The binder covers a largely helical face of a gene transfer agent family protein from Paracoccaceae, where nonpolar side chains lie among charged ones and short loops flank the helices. All structures and binding outcomes described here come from computation, not from measurement.

Target sequence: MVNAYRGEVAIDVNGETQVMRLTLGALASLEARLESGSLVALVSRFEEGSFRAADLAVLISAGLGMEEDEVLRAEFGGGPMAAARAAAQLLKVTFALPEAEESQ

Starting binder, an 87-residue minibinder: SKLMPYSDIDNLSPEELEEAKRNIDENPDDYAEAYRKRLEAQEKEYLEEGGDFSPEELREVRDRLVENGPEILKLVARMFHRMNAQQ

The predicted pose of the binder on its target:
Amino acid sequence: MVNAYRGEVAIDVNGETQVMRLTLGALASLEARLESGSLVALVSRFEEGSFRAADLAVLISAGLGMEEDEVLRAEFGGGPMAAARAAAQLLKVTFALPEAEESQ
Amino acid sequence: SKLMPYSDIDNLSPEELEEAKRNIDENPDDYAEAYRKRLEAQEKEYLEEGGDFSPEELREVRDRLVENGPEILKLVARMFHRMNAQQ
Repeated sequence: MVNAYRGEVAIDVNGETQVMRLTLGALASLEARLESGSLVALVSRFEEGSFRAADLAVLISAGLGMEEDEVLRAEFGGGPMAAARAAAQLLKVTFALPEAEESQ
Repeated sequence: SKLMPYSDIDNLSPEELEEAKRNIDENPDDYAEAYRKRLEAQEKEYLEEGGDFSPEELREVRDRLVENGPEILKLVARMFHRMNAQQ
């Protein structure tokens, strides 16, 4: 069951629904794989629309805990554009704060 | 509940988007405090599960994420705004 409050996003991988989440541990692994700790640069390429398949695979790999080569070979429900939108949603639920109910 | 509209980036009007970006820029400590608490909970879970990163390594990553988070959030907001405008 997917819960955006917990930072979860569903993605259809090889005919099965999987759940992505970028926890601190996943983000640490992601930064260790990125040259110069450039998560901002990666997100900037997504915003500009200049990202590559490898950029998408890095994010989805971190979100699923799946090897990047495996992600590059996977078939995504809705195709590459659906995968890109799911990755964008993953960034949103990871960095946007959940609602606060205690405004006083 | 003022924060709810800004946490749902993909439904912001152009005026709400500009206000959200301004609020992020003007209130960096509010974001930092809230996000740091979220990451501290995840740090505790990670260390209890016996992951490979040391507490010191996780703290360094957390600090960078907190520092860079507002810029990432603004990039994400722009990305969703453009995707919605292209439908």

In the starting model, the binder's second helix runs past target Leu24 and Phe95. Its third helix extends from target Ala28 across Val40, Val43 and Glu47 to Ala88, and its N-terminal loop reaches target Lys92. All substitutions are in the binder. Each mutant is compared with the baseline, the best design up to that point, and its substitutions are kept only where stated.

The L39R and L58F mutant is predicted to impair binding. In the second helix, Arg39 gives up the leucine's contact with target Leu24 and hydrogen bonds to the backbone of target Thr94. Phe58, in the third helix, still touches Leu24, but binder Gln42 loses its hydrogen bond to that residue's backbone. The added bulk may disturb the fit around Leu24.

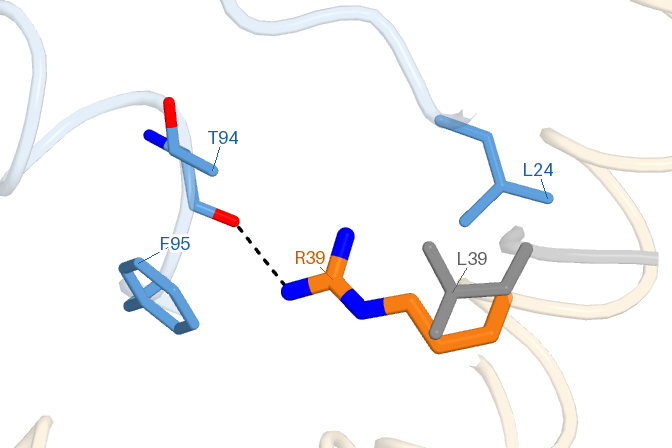
L39R near target Leu24, Thr94 and Phe95, with the old side chain in gray, the new one in orange and target residues in blue. Throughout, dashed lines are the polar contacts of just the one model drawn; some don't hold up in repeat predictions, and the text doesn't count them.

With Y35F and V61A, the modelled interface is essentially unchanged. Phe35 lies against target Phe95 and Leu97 as the tyrosine does, suggesting that the ring matters more than the hydroxyl. The shorter Ala61 keeps target Ala28 but loses Leu24, which binder Arg62 now touches.

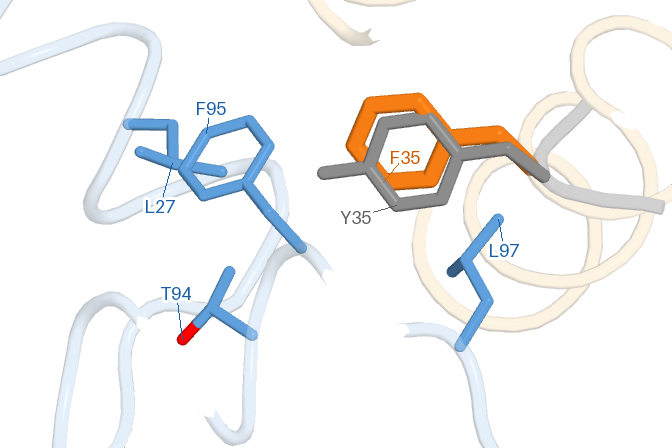
Y35F beside target Leu27, Thr94, Phe95 and Leu97.

The mutant carrying Q42W and V61K is expected to be a weaker binder. Trp42 reaches target Leu24, Leu27 and Thr94, but forfeits the glutamine's hydrogen bond to the Leu24 backbone. Lys61 retains only target Ala28. Alanine loses the same Leu24 contact without evident cost, so likelier causes are the missing hydrogen bond, the bulky indole or the lysine's charge near a nonpolar patch.

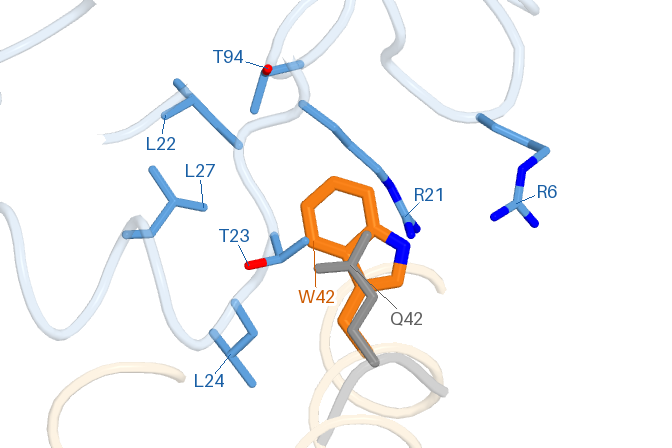
Q42W among target Thr23, Leu24, Leu27 and Thr94.

Together, R38W and F53L are predicted to weaken binding. Arg38 hydrogen bonds to the backbone of target Val93 and Thr94, whereas tryptophan only grazes Tyr5 and Thr94. In the loop between the binder's second and third helices, Phe53 covers target Ala28 and Ser29, while leucine scarcely reaches Ala28. Binder Gln42 also loses its bond to Leu24, so several losses may contribute.

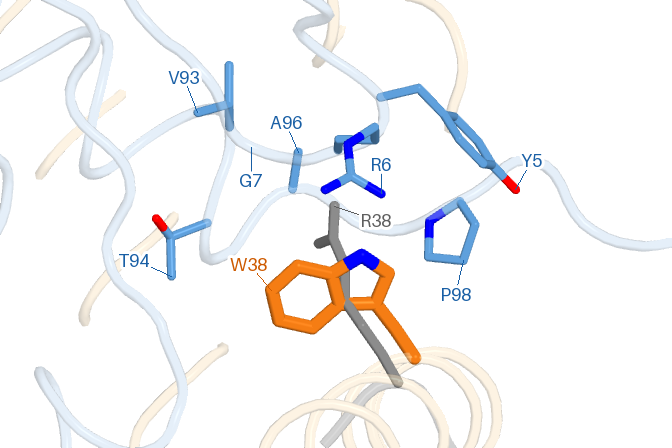
R38W near target Tyr5, Val93 and Thr94.

R62K with R82Y leaves predicted binding about where it was. Lys62 sits more closely against target Leu24 than the arginine does. Near the end of the third helix, Tyr82 trades a salt bridge with target Glu47 for contact with target Phe51, possibly an even exchange.

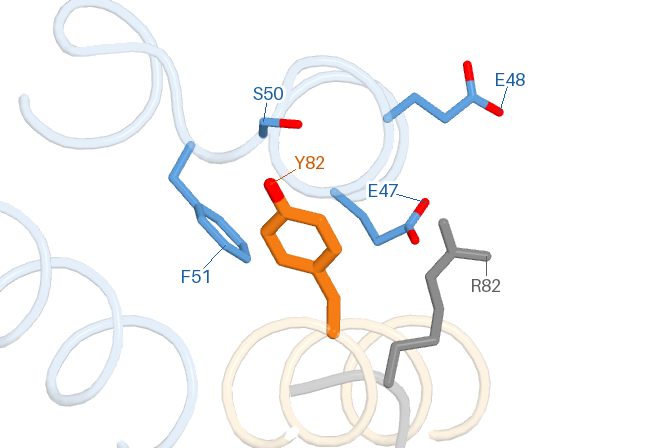
R82Y beside target Glu47 and Phe51.

E71A and R78H likewise have little effect on the modelled interface. Glu71 only brushes target Val40, so alanine removes little. His78 stays against target Glu47 without the arginine's salt bridge, a loss perhaps cushioned by binder Arg82, which pairs with the same glutamate.

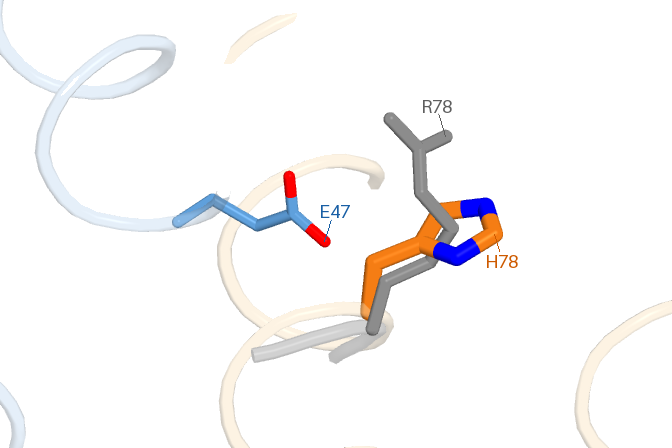
R78H beside target Glu47.

The combination of D10Q and L73Q is predicted to diminish binding. Neutral Gln10, in the N-terminal loop, cannot keep the aspartate's salt bridge with target Lys92. Gln73 stays against target Phe95 and hydrogen bonds to its backbone, but loses Ala96. Either the lost charge pair or the polar amide in a nonpolar setting could be responsible.

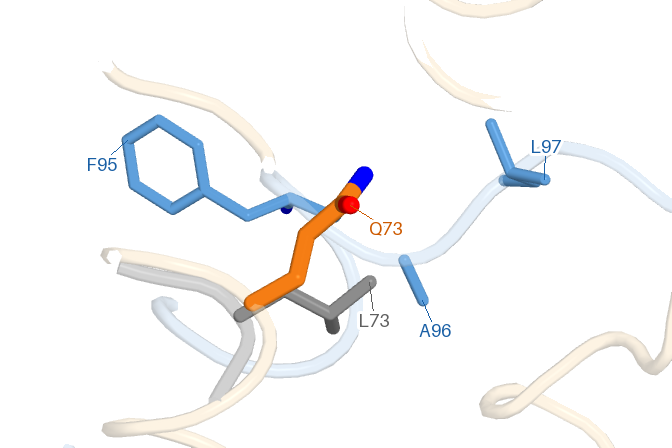
L73Q next to target Phe95, Ala96 and Leu97.

L58I with G69Y is predicted to improve binding. Ile58 preserves the contact with target Leu24. Gly69, in the third helix, hardly meets target Phe95, whereas tyrosine rests against it and hydrogen bonds to its backbone, a bond that binder Tyr31 gives up. Filling the space beside Phe95 is a plausible source of the gain, although neither substitution is tested alone. Both are carried into the new baseline.

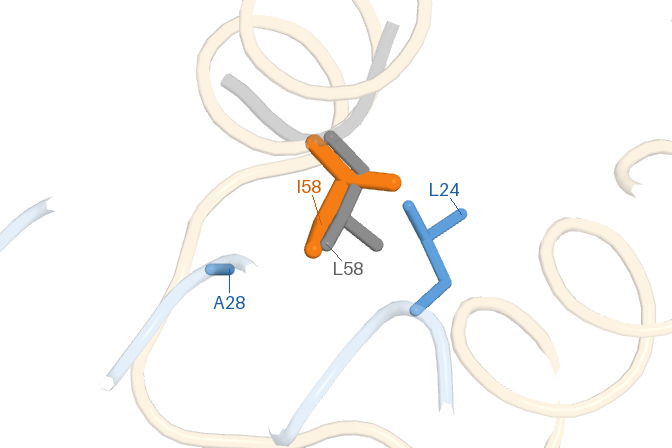
L58I beside target Leu24 and Ala28.

Y35F and Y69F, which remove the hydroxyls from both tyrosines, make no appreciable difference to predicted binding. Both rings remain against target Phe95. Phe69 loses the backbone hydrogen bond but also reaches target Leu97, which suggests that ring contact is sufficient at this position.

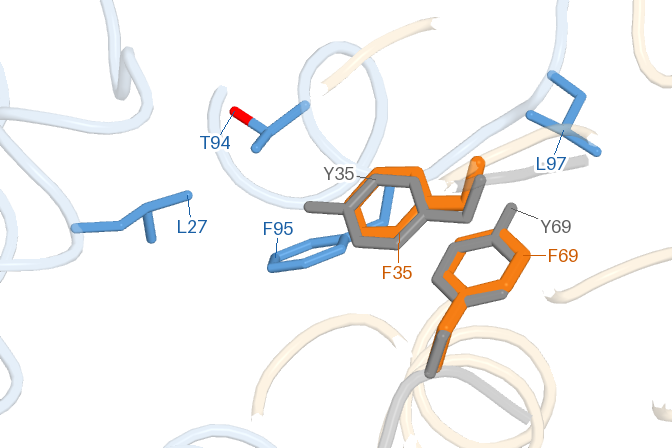
Y35F and Y69F around target Phe95 and Leu97.

The L39E and F80I mutant is expected to bind about as well as the baseline. Binder Leu39 now only skims target Leu24, and glutamate does the same. In the third helix, Ile80 keeps target Lys92 but gives up the phenylalanine's contacts with Ala88 and Gln89, which appear dispensable.

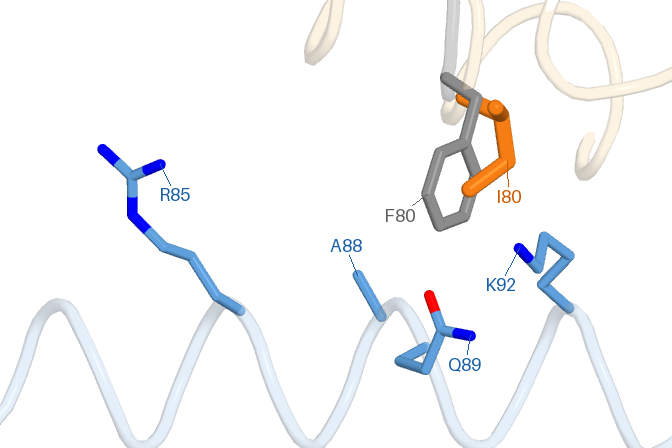
F80I near target Ala88, Gln89 and Lys92.

With Y6L and F80M, the modelled interface improves. Leu6, in the N-terminal loop, makes less contact with target Ala96 than the tyrosine, and Met80, like isoleucine, retains only target Lys92. Binder Val76 gains contact with target Phe95. The smaller or more flexible side chains may let the third helix settle, but the contacts do not clearly explain the gain. Both substitutions join the baseline.

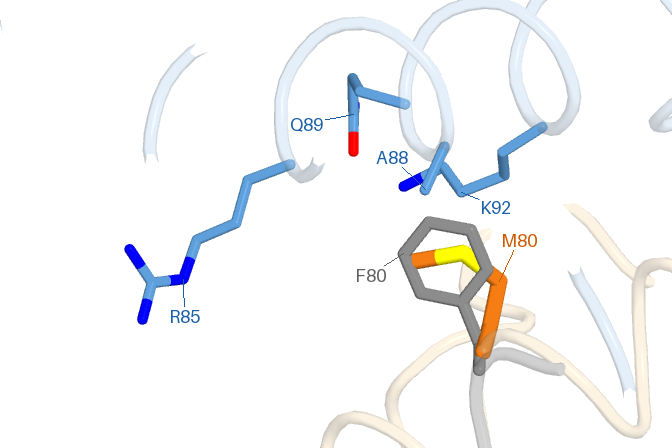
F80M near target Ala88, Gln89 and Lys92.

R38F combined with L39W is predicted to impair binding severely. Phe38 touches target Leu97 in place of the arginine's current partner, Pro98. Trp39 inserts among target Leu24, Leu27, Thr94 and Phe95, while binder Tyr69 loses its hold on Phe95 and binder Glu43 loses Leu24. The indole probably crowds out existing contacts despite making many of its own.

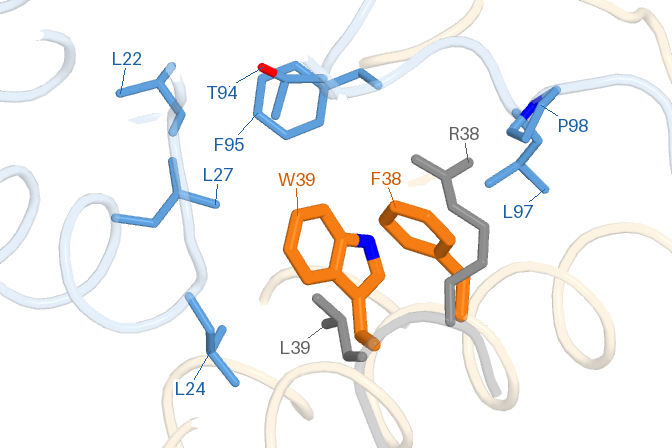
R38F and L39W among target Leu24, Leu27, Thr94, Phe95, Leu97 and Pro98.

The modelled interface deteriorates with F53T and R64F. Threonine cannot match the phenylalanine's coverage of target Ala28, Ser29 and Ala32, and only grazes Gly25 and Ala28. Phe64 lies against target Glu31, Gly37 and Leu39 but lacks the arginine's salt bridge with Glu31. Binder Gln42 again loses its hydrogen bond, and the new ring apparently does not offset these losses.

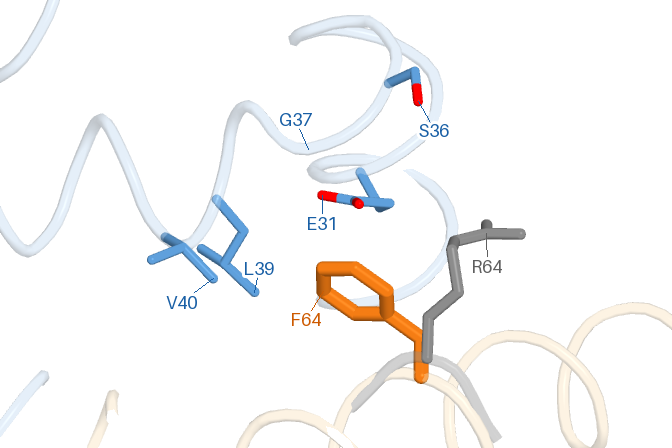
R64F beside target Glu31, Gly37 and Leu39.

F53L with L75A is also expected to be a weaker binder. Leu53 again makes only slight contact with target Ala28. In the third helix, Leu75 spans target Val43, Ser44 and Glu47, whereas alanine reaches Val43 alone. Every mutant lacking Phe53 fares worse, which suggests that its broad ring suits these small target side chains, though each carries a second substitution.

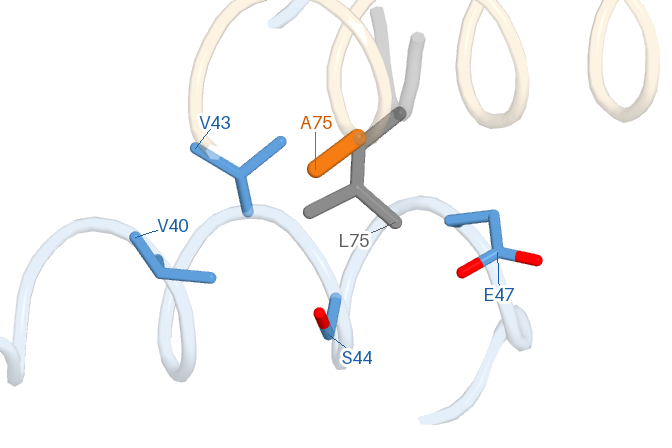
L75A facing target Val43, Ser44 and Glu47.

L75R and M79N together are predicted to diminish binding. Arg75 gains a hydrogen bond to target Ser44 and a salt bridge with Glu47, but leaves Val43. Asn79 keeps target Phe46 and Glu47 while losing the methionine's reach to Ala88 and Leu91. Exposed polar bonds seem a poor replacement for nonpolar contact across these target helices.

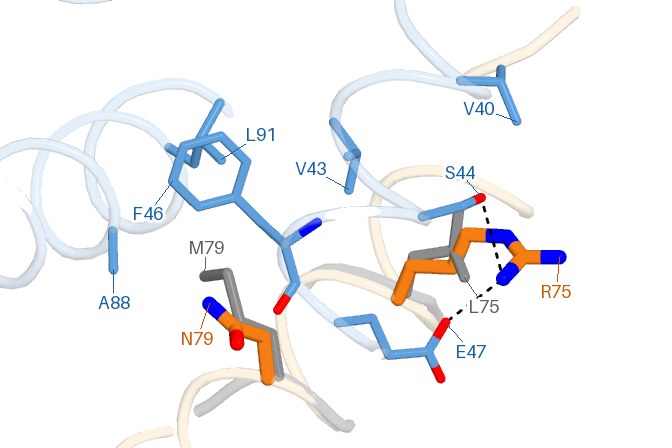
L75R and M79N facing target Val43, Ser44, Phe46, Glu47, Ala88 and Leu91.

Predicted binding holds steady with S7Y and R38Y. Tyr7 turns the serine's marginal contact into a closer one with target Pro98 and Glu99, and Tyr38 shifts from target Pro98 to Leu97. An aromatic residue can therefore be accommodated at position 38, which points toward Trp39 as the main liability in the R38F and L39W mutant.

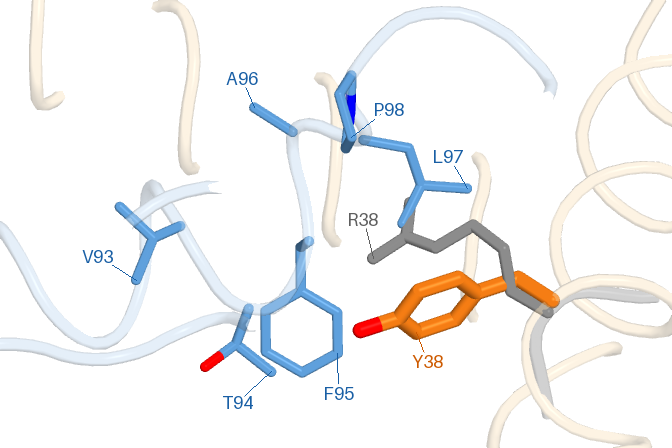
R38Y beside target Leu97 and Pro98.

S7E and Q42E neither strengthen nor weaken predicted binding. Glu7 rests against target Pro98 as binder Arg38 loses that contact. Glu42, unlike tryptophan, preserves the hydrogen bond to the backbone of target Leu24, consistent with a role for a side-chain oxygen that accepts this bond.

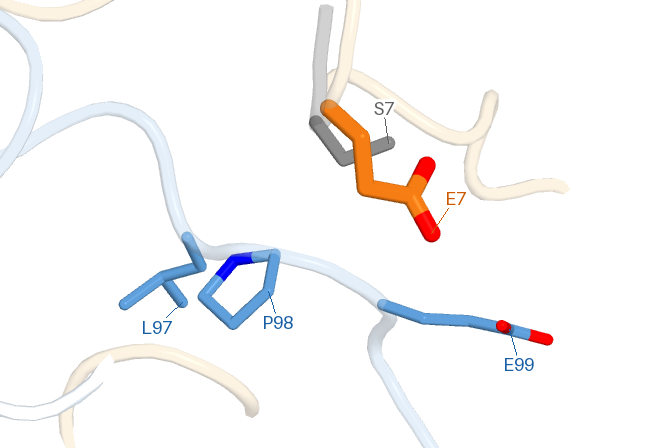
S7E near target Leu97, Pro98 and Glu99.

The P5S and L6F mutant is expected to be comparable to the baseline. Ser5 touches target Glu99, where proline has no stable contact. Phe6 goes well beyond the leucine's light touch on Ala96, meeting target Ala4, Tyr5, Lys92 and Ala96 through Pro98, and forming a backbone hydrogen bond with Leu97. The contacts do not explain why this larger footprint brings no gain.

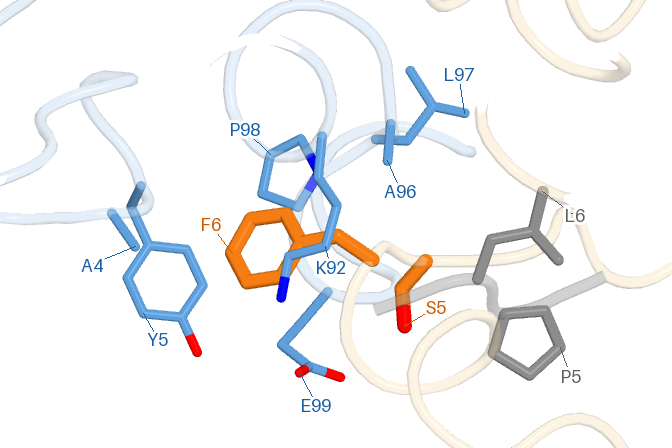
L6F and P5S near target Tyr5, Lys92, Ala96, Leu97 and Glu99, with the old binder laid onto the new pose.

After L65Q and I72L, the modelled interface is much the same. Gln65 retains the leucine's contact with target Leu27 and adds a hydrogen bond to Glu31. Leu72 keeps target Leu39, Val40 and Phe95 and also reaches Val43, as befits a conservative exchange on a nonpolar surface.

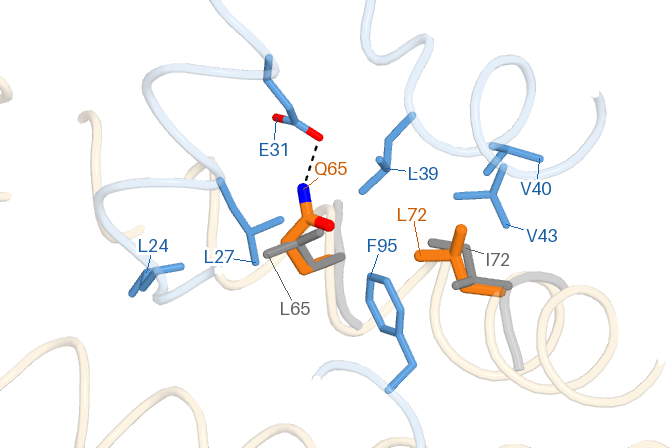
I72L and L65Q among target Leu27, Glu31, Leu39, Val40, Val43 and Phe95.

The best design overall carries Y6L, L58I, G69Y and F80M. It is expected to be a far stronger binder than the starting design, and its interface is modelled with confidence.

Final binder: SKLMPLSDIDNLSPEELEEAKRNIDENPDDYAEAYRKRLEAQEKEYLEEGGDFSPEEIREVRDRLVENYPEILKLVARMMHRMNAQQ

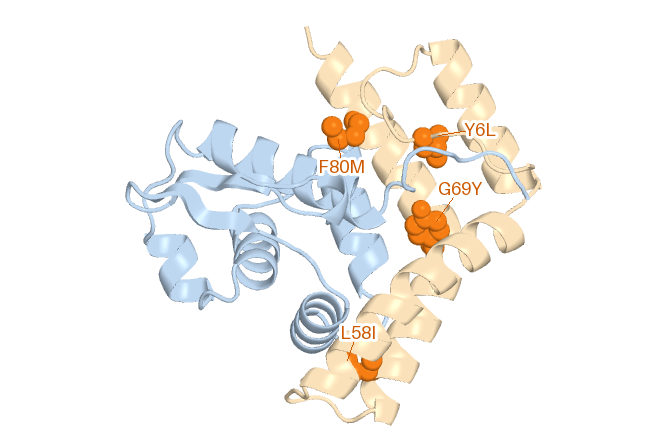
The final complex, with the target in pale blue, the binder in pale orange and the side chains that differ from the start as orange spheres.

Because substitutions come in pairs, the preferences of individual positions remain inferences. The predictions favor a third helix with a largely nonpolar face: a ring at position 69 against target Phe95, isoleucine or leucine at 72, and Leu73, Leu75, Val76 and Met79 spanning the target surface from Val43 to Leu91 and Ala96. They also favor Phe53 over target Ala28, Ile58 against target Leu24, and the pairing of Leu6 with Met80. Among polar contacts, they support keeping glutamine or glutamate at 42 for the target Leu24 backbone, Asp10 for target Lys92 and Arg64 for target Glu31.

Binder positions 7, 62 and 71 appear tolerant, as do the tyrosine hydroxyls at 35 and 69 and either one of the arginines facing target Glu47. The predictions disfavor tryptophan or arginine at 39, tryptophan at 42, smaller side chains at 53, alanine at 75, and polar replacements at 73, 75 and 79. On this target, they favor additions that fill an open space over those that displace existing contacts.